The target was the chromophore lyase CpcS/CpeS from Prochlorothrix hollandica.

Target sequence: MTIVQFMAHSSGKWVSHRTRYPLLAAESRTQSEKITLFQEHLPPTSALVVELCNKGNVDPQSALGGLLTRWDKATGRSAGSSLYVPLEPGTTLDPASIPSTLEQSQGDPFLWRVSGQGVNLGRYKQQNEGWVWITAQAGICTEERIWFPGENLRLRSSLSHHGDQTYGHVSFYSEILMGAAGTKP

Starting nanobody sequence: QVQLQESGGGLVQAGGSLRLSCAASGRTFSISEAAWFRQTPGKEREFVAAIHIKFDLKLYADSVKGRLTISRGNAKNTVSLQMNVLKPDDTAVYYCAARKYGSPPQFDYWGQGTQVTVSS

Computed backbone of the complex, before any changes:
């Protein structure tokens, strides 16, 4: 499965159940919540993708499209959105623009992550039957692992580091694609 | 198909504020992305901000981040640009643009533009 095929397969409405485990001391044990995710695969010609590349001084032809995500609370109100824009393997960036927190994934292709907090650089790789995405923000490096045990089931995990220390929590997501074709009687 | 009309331009003192609005009419169901561009005489058109309508995801040029805010407007089928702490360098004709789902790579629809003039 290519990264483009992965983004296309991610498109749709997902019911996501997050379980969060504290990694350090004194917090409550586990916390669980249910959220709704909407995801859409953008073509590489999307204005958001092209302008993001221009902003990053990257040839827009190096972008492989994008994956938009919107999170809705249980009440149906939007809680935020993001855009991931993976770049073609072998695309280079100005070394001065690469956070040191991404050095351990050296050689892996880059991606951009856009959110309400701005634009952040990351890297991605295929690992086993899934994907690993690593993004850096404000000295924190967040690793997300994503795979599909079945066509309509997605699992994700998320772990953050600050320097050599794990930071905060590990999160696990069990996500079911809603209204998938062929599921209706 | 779709027609775009900008409004809200005018003359303002440096440090002041303006709110631009872009109203879409016609087959507006198909619009996926909207943007603002600006142009000064003798220069190429400059990207200002973009929004994905359905996802409310926003992207800004570095020169305007923190001062200008793109959003879906109060009225249906509108997009706005709130412009705060305006500088003389923000003087330009501001254009609204829109792109429909599944269209070719460029913006399909453009407004006629609205002049913004920021005096010192």
């Amino acid at each position: 499965m290519t990264i483009v095929q992965f983004m296309a397969h991610s498109s749709g409405k997902w019911v996501s159940h997050r379980t969060r485990y504290p990694l350090l001391a004194a917090e409550s044990r586990t916390q669980s919540e249910k959220i709704t995710l909407f995801q859409e695969h953008l073509p590489p010609t999307s204005a958001l993708v092209v302008e993001l590349c221009n902003k990053g001084n990257v040839d827009p032809q190096s972008a492989l499209g994008g994956l938009l995500t919107r999170w809705d609370k249980a009440t149906g109100r939007s809680a935020g959105s993001s855009l991931y824009v993976p770049l073609e393997p072998g695309t280079t960036l100005d070394p001065a623009s690469i956070p040191s927190t991404l050095e351990q994934s050296q050689g892996d292709p880059f991606l951009w992550r856009v959110s309400g907090q701005g634009v952040n650089l990351g890297r991605y790789k295929q690992q086993n039957e899934g994907w690993v995405w690593i993004t850096a923000q404000a000295g924190i490096c967040t690793e997300e692992r994503i795979w599909f045990p079945g066509e309509n089931l997605r699992l994700r995990s998320s772990l953050s580091h600050h320097g050599d220390q794990t930071y905060g929590h590990v999160s696990f997501y069990s996500e079911i694609l809603m209204g998938a074709a062929g599921t209706k009687p | 198909q779709v027609q775009l009309q900008e409004s809200g331009g005018g003359l303002v003192q440096a440090g002041g504020s303006l709110r631009l609005s872009c109203a879409a009419s016609g087959r507006t169901f198909s619009i996926s992305e909207a943007a603002w561009f600006r142009q000064t005489p003798g220069k190429e058109r400059e990207f200002v901000a973009a929004i994905h309508i359905k996802f409310d995801l926003k992207l800004y040029a570095d020169s305007v981040k923190g001062r200008l805010t793109i959003s879906r407007g109060n009225a249906k089928n509108t997009v706005s640009l709130q412009m705060n702490v305006l500088k003389p360098d923000d003087t330009a004709v501001y254009y609204c643009a829109a792109r429909k789902y599944g269209s070719p790579p460029q913006f399909d629809y453009w407004g006629q533009g609205t002049q913004v003039t920021v005096s010192s």

All structures and binding effects described here were computed, and only experiments could confirm them.

## Step 1: L59F

Replacing L59 in the binder's CDR2 with phenylalanine was expected to reduce affinity sharply. The leucine had rested against E51 and L52 on a target helix, whereas the variant could not be placed reliably on the target. The rigid ring may have been a poor fit there. The starting design remained the baseline, the best design so far.

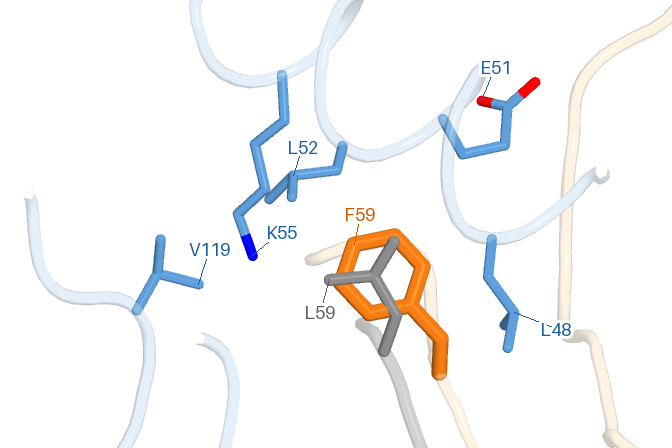
L59F near target L48, E51, L52, K55 and V119, with the old side chain gray, the new one orange and target residues blue. Throughout, dashed lines are the polar contacts of just the one model drawn; the text goes by what most predictions agree on, which may be fewer bonds.

## Step 2: Q106P

The CDR3 replacement Q106P was predicted to enhance affinity and entered the baseline. Neither residue held a consistent target contact at this stage, so contacts did not explain the gain. Proline restricts backbone motion and may have favored a useful loop shape.

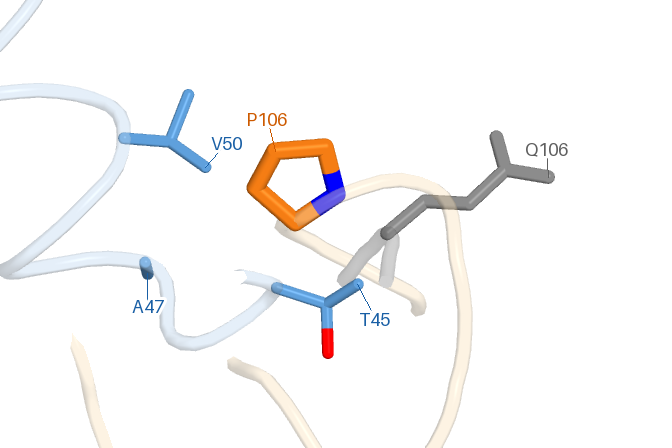
Q106P beside target T45, A47 and V50.

## Step 3: F55Y and R99Y

Together, F55Y in CDR2 and R99Y in CDR3 were expected to enhance affinity, and both were kept. Binder Y55 preserved the ring's packing against target strand residues F38, Q39, E40, L68, T69 and R70, and added a hydrogen bond to the E40 backbone. Where R99 had made no lasting contact, Y99 hydrogen-bonded to target T45 and lay against S46.

In the framework, binder F37 also gained contact with target E51, and the Y60 backbone bonded to target K55. This step alone could not divide the credit.

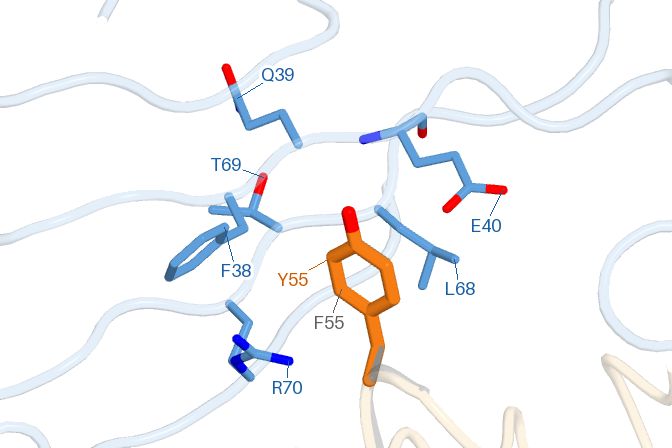
F55Y among target F38, Q39, E40, L68, T69 and R70.

## Step 4: P105V

P105V in CDR3 enhanced predicted affinity and was carried forward. The proline had no stable contact in the baseline, and valine only grazed target T45. The benefit may have come from the loop settling differently, since binder Y99 gained packing against target T45 and A47, and the backbone of binder S103 hydrogen-bonded to T45.

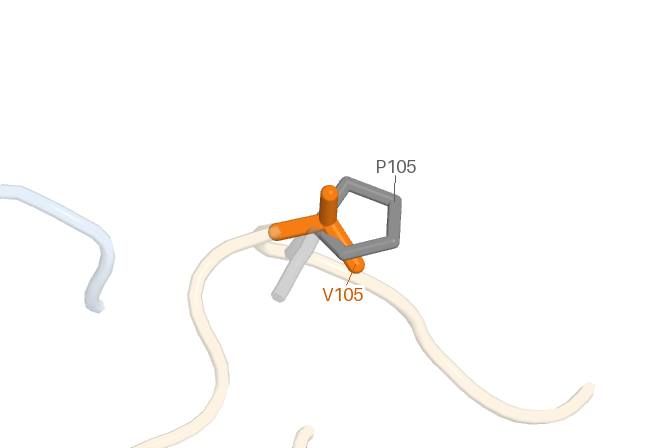
P105V, with no target residue close enough to draw.

## Step 5: Y101W

With Y101W in CDR3, expected affinity was essentially unchanged, and the baseline stood. Tyrosine had brushed target E40, H41 and P43, while tryptophan brushed only E40. The larger ring apparently found no extra surface to cover.

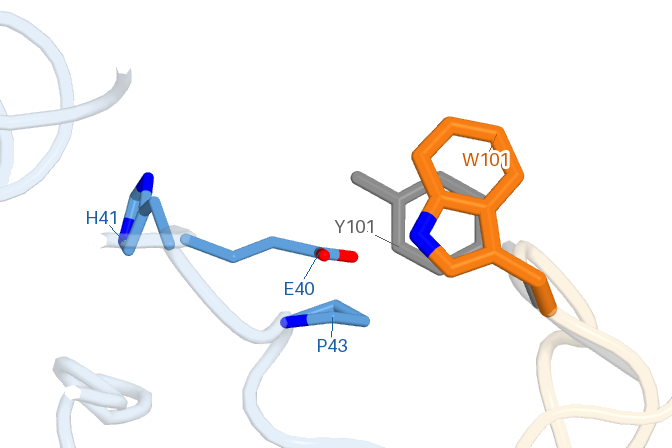
Y101W near target E40, H41 and P43.

## Step 6: Y101S

Y101S, at the same position, was predicted to leave affinity about level and was not kept. Serine gave up the tyrosine's faint contacts at no evident cost, suggesting that this side chain contributed little.

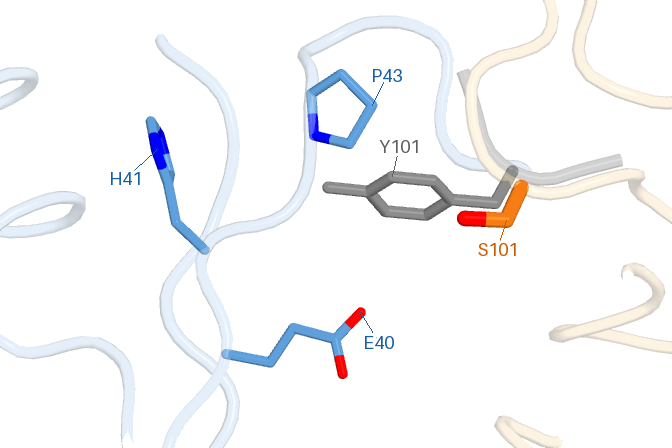
Y101S near target E40, H41 and P43.

## Step 7: Y55D and Y99V

Pairing Y55D in CDR2 with Y99V in CDR3 was expected to reduce affinity greatly, and both were discarded. The tyrosines had supplied packing and hydrogen bonds at the target's strands and its T45 loop. Without them, no dependable binding arrangement emerged. Aspartate might have been repelled by target E40, and valine has no hydroxyl to offer T45, but neither effect was isolated.

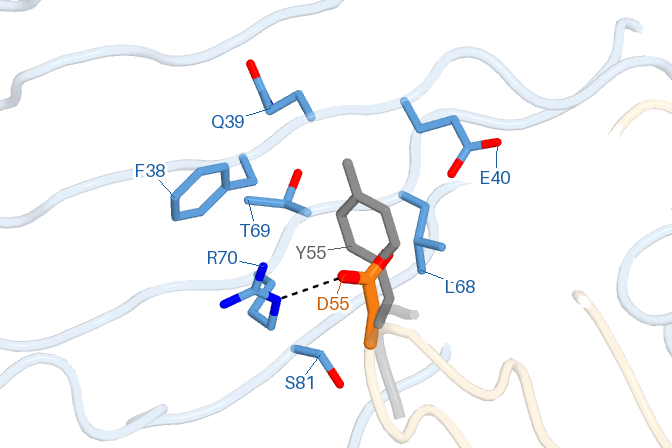
Y55D with target F38, Q39, E40, L68, T69, R70 and S81.

## Step 8: P104Y

Predicted affinity fell with the CDR3 replacement P104Y, so proline stayed. Both residues only skimmed target T45, but binder E33 in CDR1 lost its hydrogen bond to the target L48 backbone. A change in loop shape may have disturbed the neighboring interface.

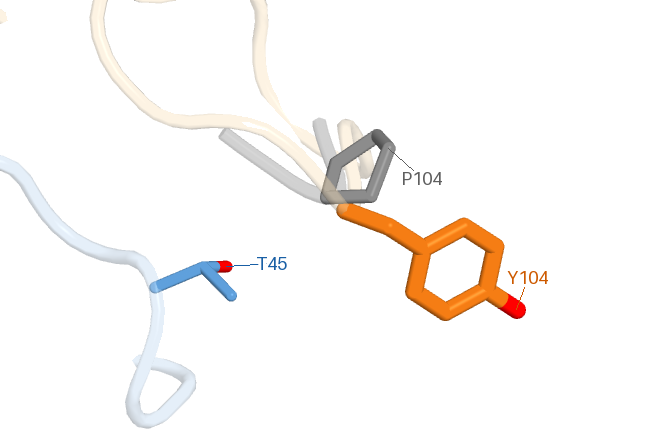
P104Y beside target T45.

## Step 9: L57N

L57N in CDR2 was expected to reduce affinity substantially and was rejected. Leucine had nestled among target L48, L68, S81, S82, L83 and V114. The variant sat differently on the target, with asparagine against L24. A polar amide probably suited the original, largely hydrophobic pocket poorly.

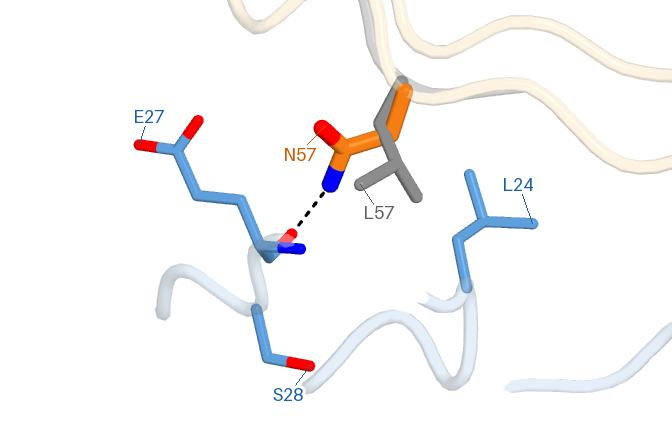
L57N near target L24, E27 and S28, with the old binder laid onto the new pose.

## Step 10: A34M and K54S

Combining A34M in CDR1 with K54S in CDR2 made little difference to predicted affinity, and neither was adopted. Binder position 34 had no regular target contact before or after. Position 54 kept its hydrogen bond to target R70, a backbone interaction that did not require lysine. Binder Y101 gained contacts with target H41 and P43, without a net benefit.

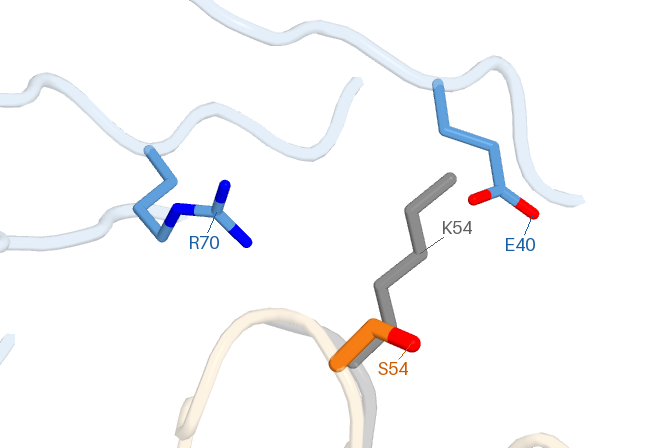
K54S near target E40 and R70.

## Step 11: Y55F

The CDR2 reversion Y55F was expected to leave affinity much the same, so the baseline retained tyrosine. Phenylalanine covered the same strand residues but lost the hydrogen bonds to target Q39, E40 and S81, while binder Y101 picked up packing against target P43. The ring therefore seemed more important than its hydroxyl, pointing to R99Y as the likelier source of the gain in step 3.

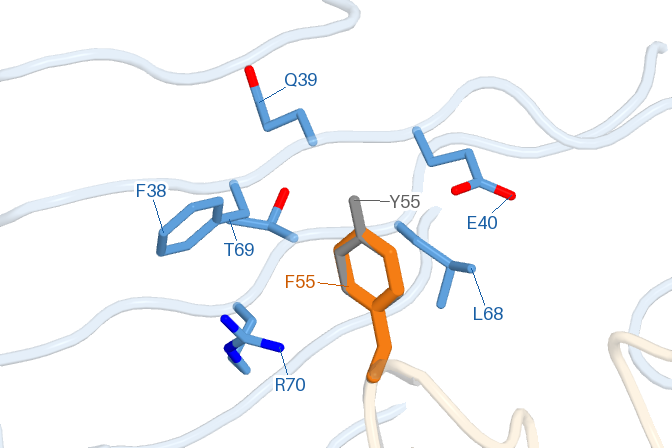
Y55F among target F38, Q39, E40, L68, T69 and R70.

## Step 12: V105N

No clear change in affinity was predicted for V105N in CDR3, and valine stayed. Both side chains made only glancing contact with target T45. This tolerance suggested that step 4 owed more to removing proline than to adding a hydrophobic group.

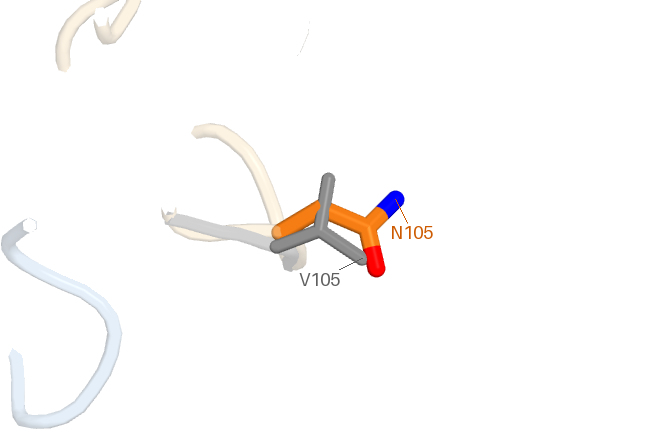
V105N, with no target residue within drawing distance.

## Step 13: L59P

L59P in CDR2 was expected to reduce affinity and was dropped. Leucine's packing against target E51 and L52 disappeared as the binder shifted to another pose, where proline lightly touched target T166 and Y167. Alongside L59F, this suggested that leucine's shape suited the helix surface.

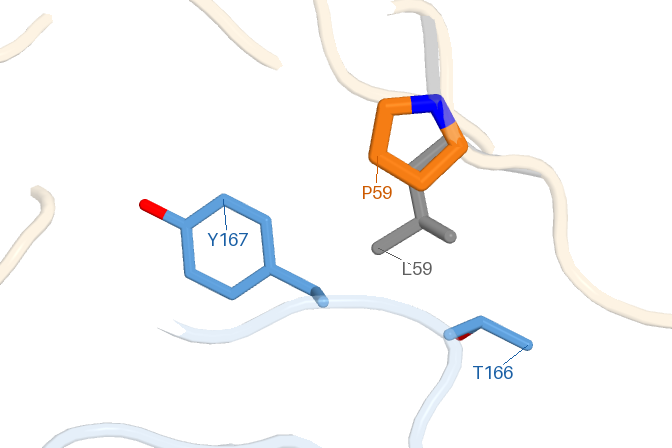
L59P near target T166 and Y167, with the old binder laid onto the new pose.

## Step 14: F107M

The CDR3 replacement F107M reduced predicted affinity, leaving the baseline intact. Phenylalanine had leaned against target A47 and E51, whereas methionine found no steady partner. Binder P106 also lost its packing against A47. The flat ring probably supported this end of the loop better than a flexible chain did.

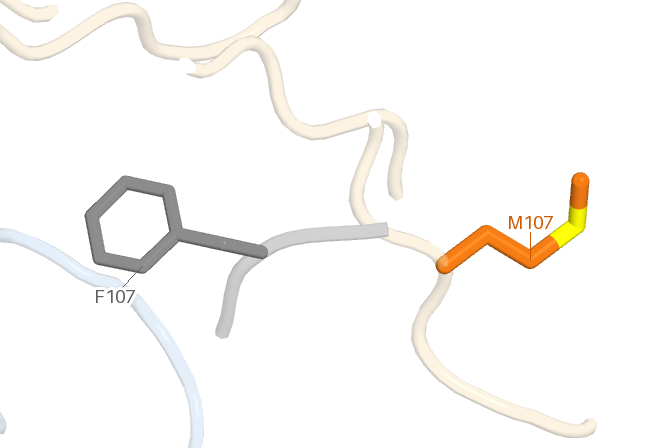
F107M, with the old binder laid onto the new pose and no target residue close enough to draw.

## Step 15: L57F and P104H

L57F in CDR2 and P104H in CDR3 were jointly expected to reduce affinity, and neither was kept. Binder F57 met the same pocket residues as leucine, and H104, like proline, just reached target T45. Binder Y55 lost packing against target T69 and R70, although binder H52 gained a hydrogen bond to target E40 and Y101 gained contact with target P43. A bulkier residue 57 may have displaced Y55, but removing P104 had already proved unfavorable in step 8, so either replacement could have been responsible.

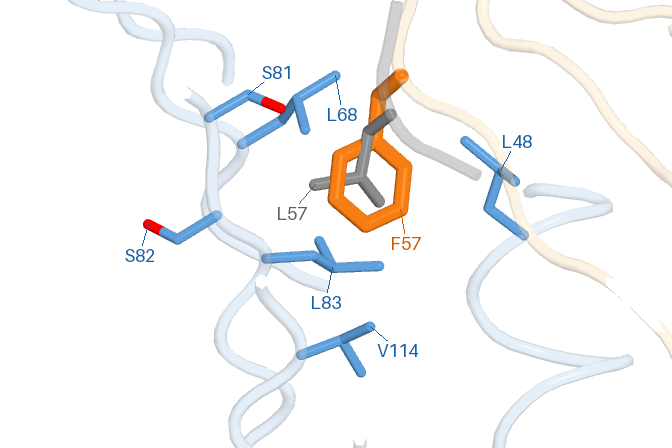
L57F among target L48, L68, S81, S82, L83 and V114.

## The final design

The best design carried R99Y, P105V, Q106P and F55Y, which together were expected to enhance affinity greatly over the start. Its interface was modelled with confidence.

Final sequence: QVQLQESGGGLVQAGGSLRLSCAASGRTFSISEAAWFRQTPGKEREFVAAIHIKYDLKLYADSVKGRLTISRGNAKNTVSLQMNVLKPDDTAVYYCAAYKYGSPVPFDYWGQGTQVTVSS

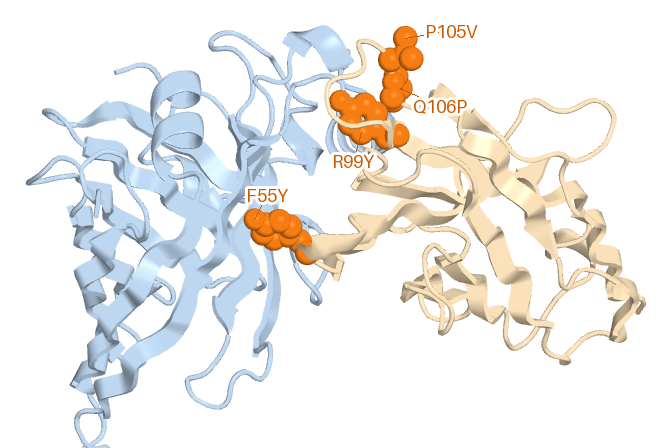
The final complex, with the target pale blue, the binder pale orange and side chains that differ from the start as orange spheres.

In CDR2, the predictions favored an aromatic ring at binder position 55 against the target's strands, leucine at 57 in the hydrophobic pocket, and leucine at 59 against the helix. In CDR3, they favored tyrosine at 99 beside target T45 to A47, phenylalanine at 107, and proline at 104 and 106 but not 105. In the final model, P106 rested against target A47 and V50. Binder E33, F47, H52 and D62 also made contacts, the last a salt bridge to target K55, but were never varied.

Binder positions 34, 54 and 101 tolerated the replacements tried, and 105 accepted valine or asparagine. The predictions argued against a polar residue at 57, phenylalanine or proline at 59, methionine at 107, and removing the rings at 55 and 99 together.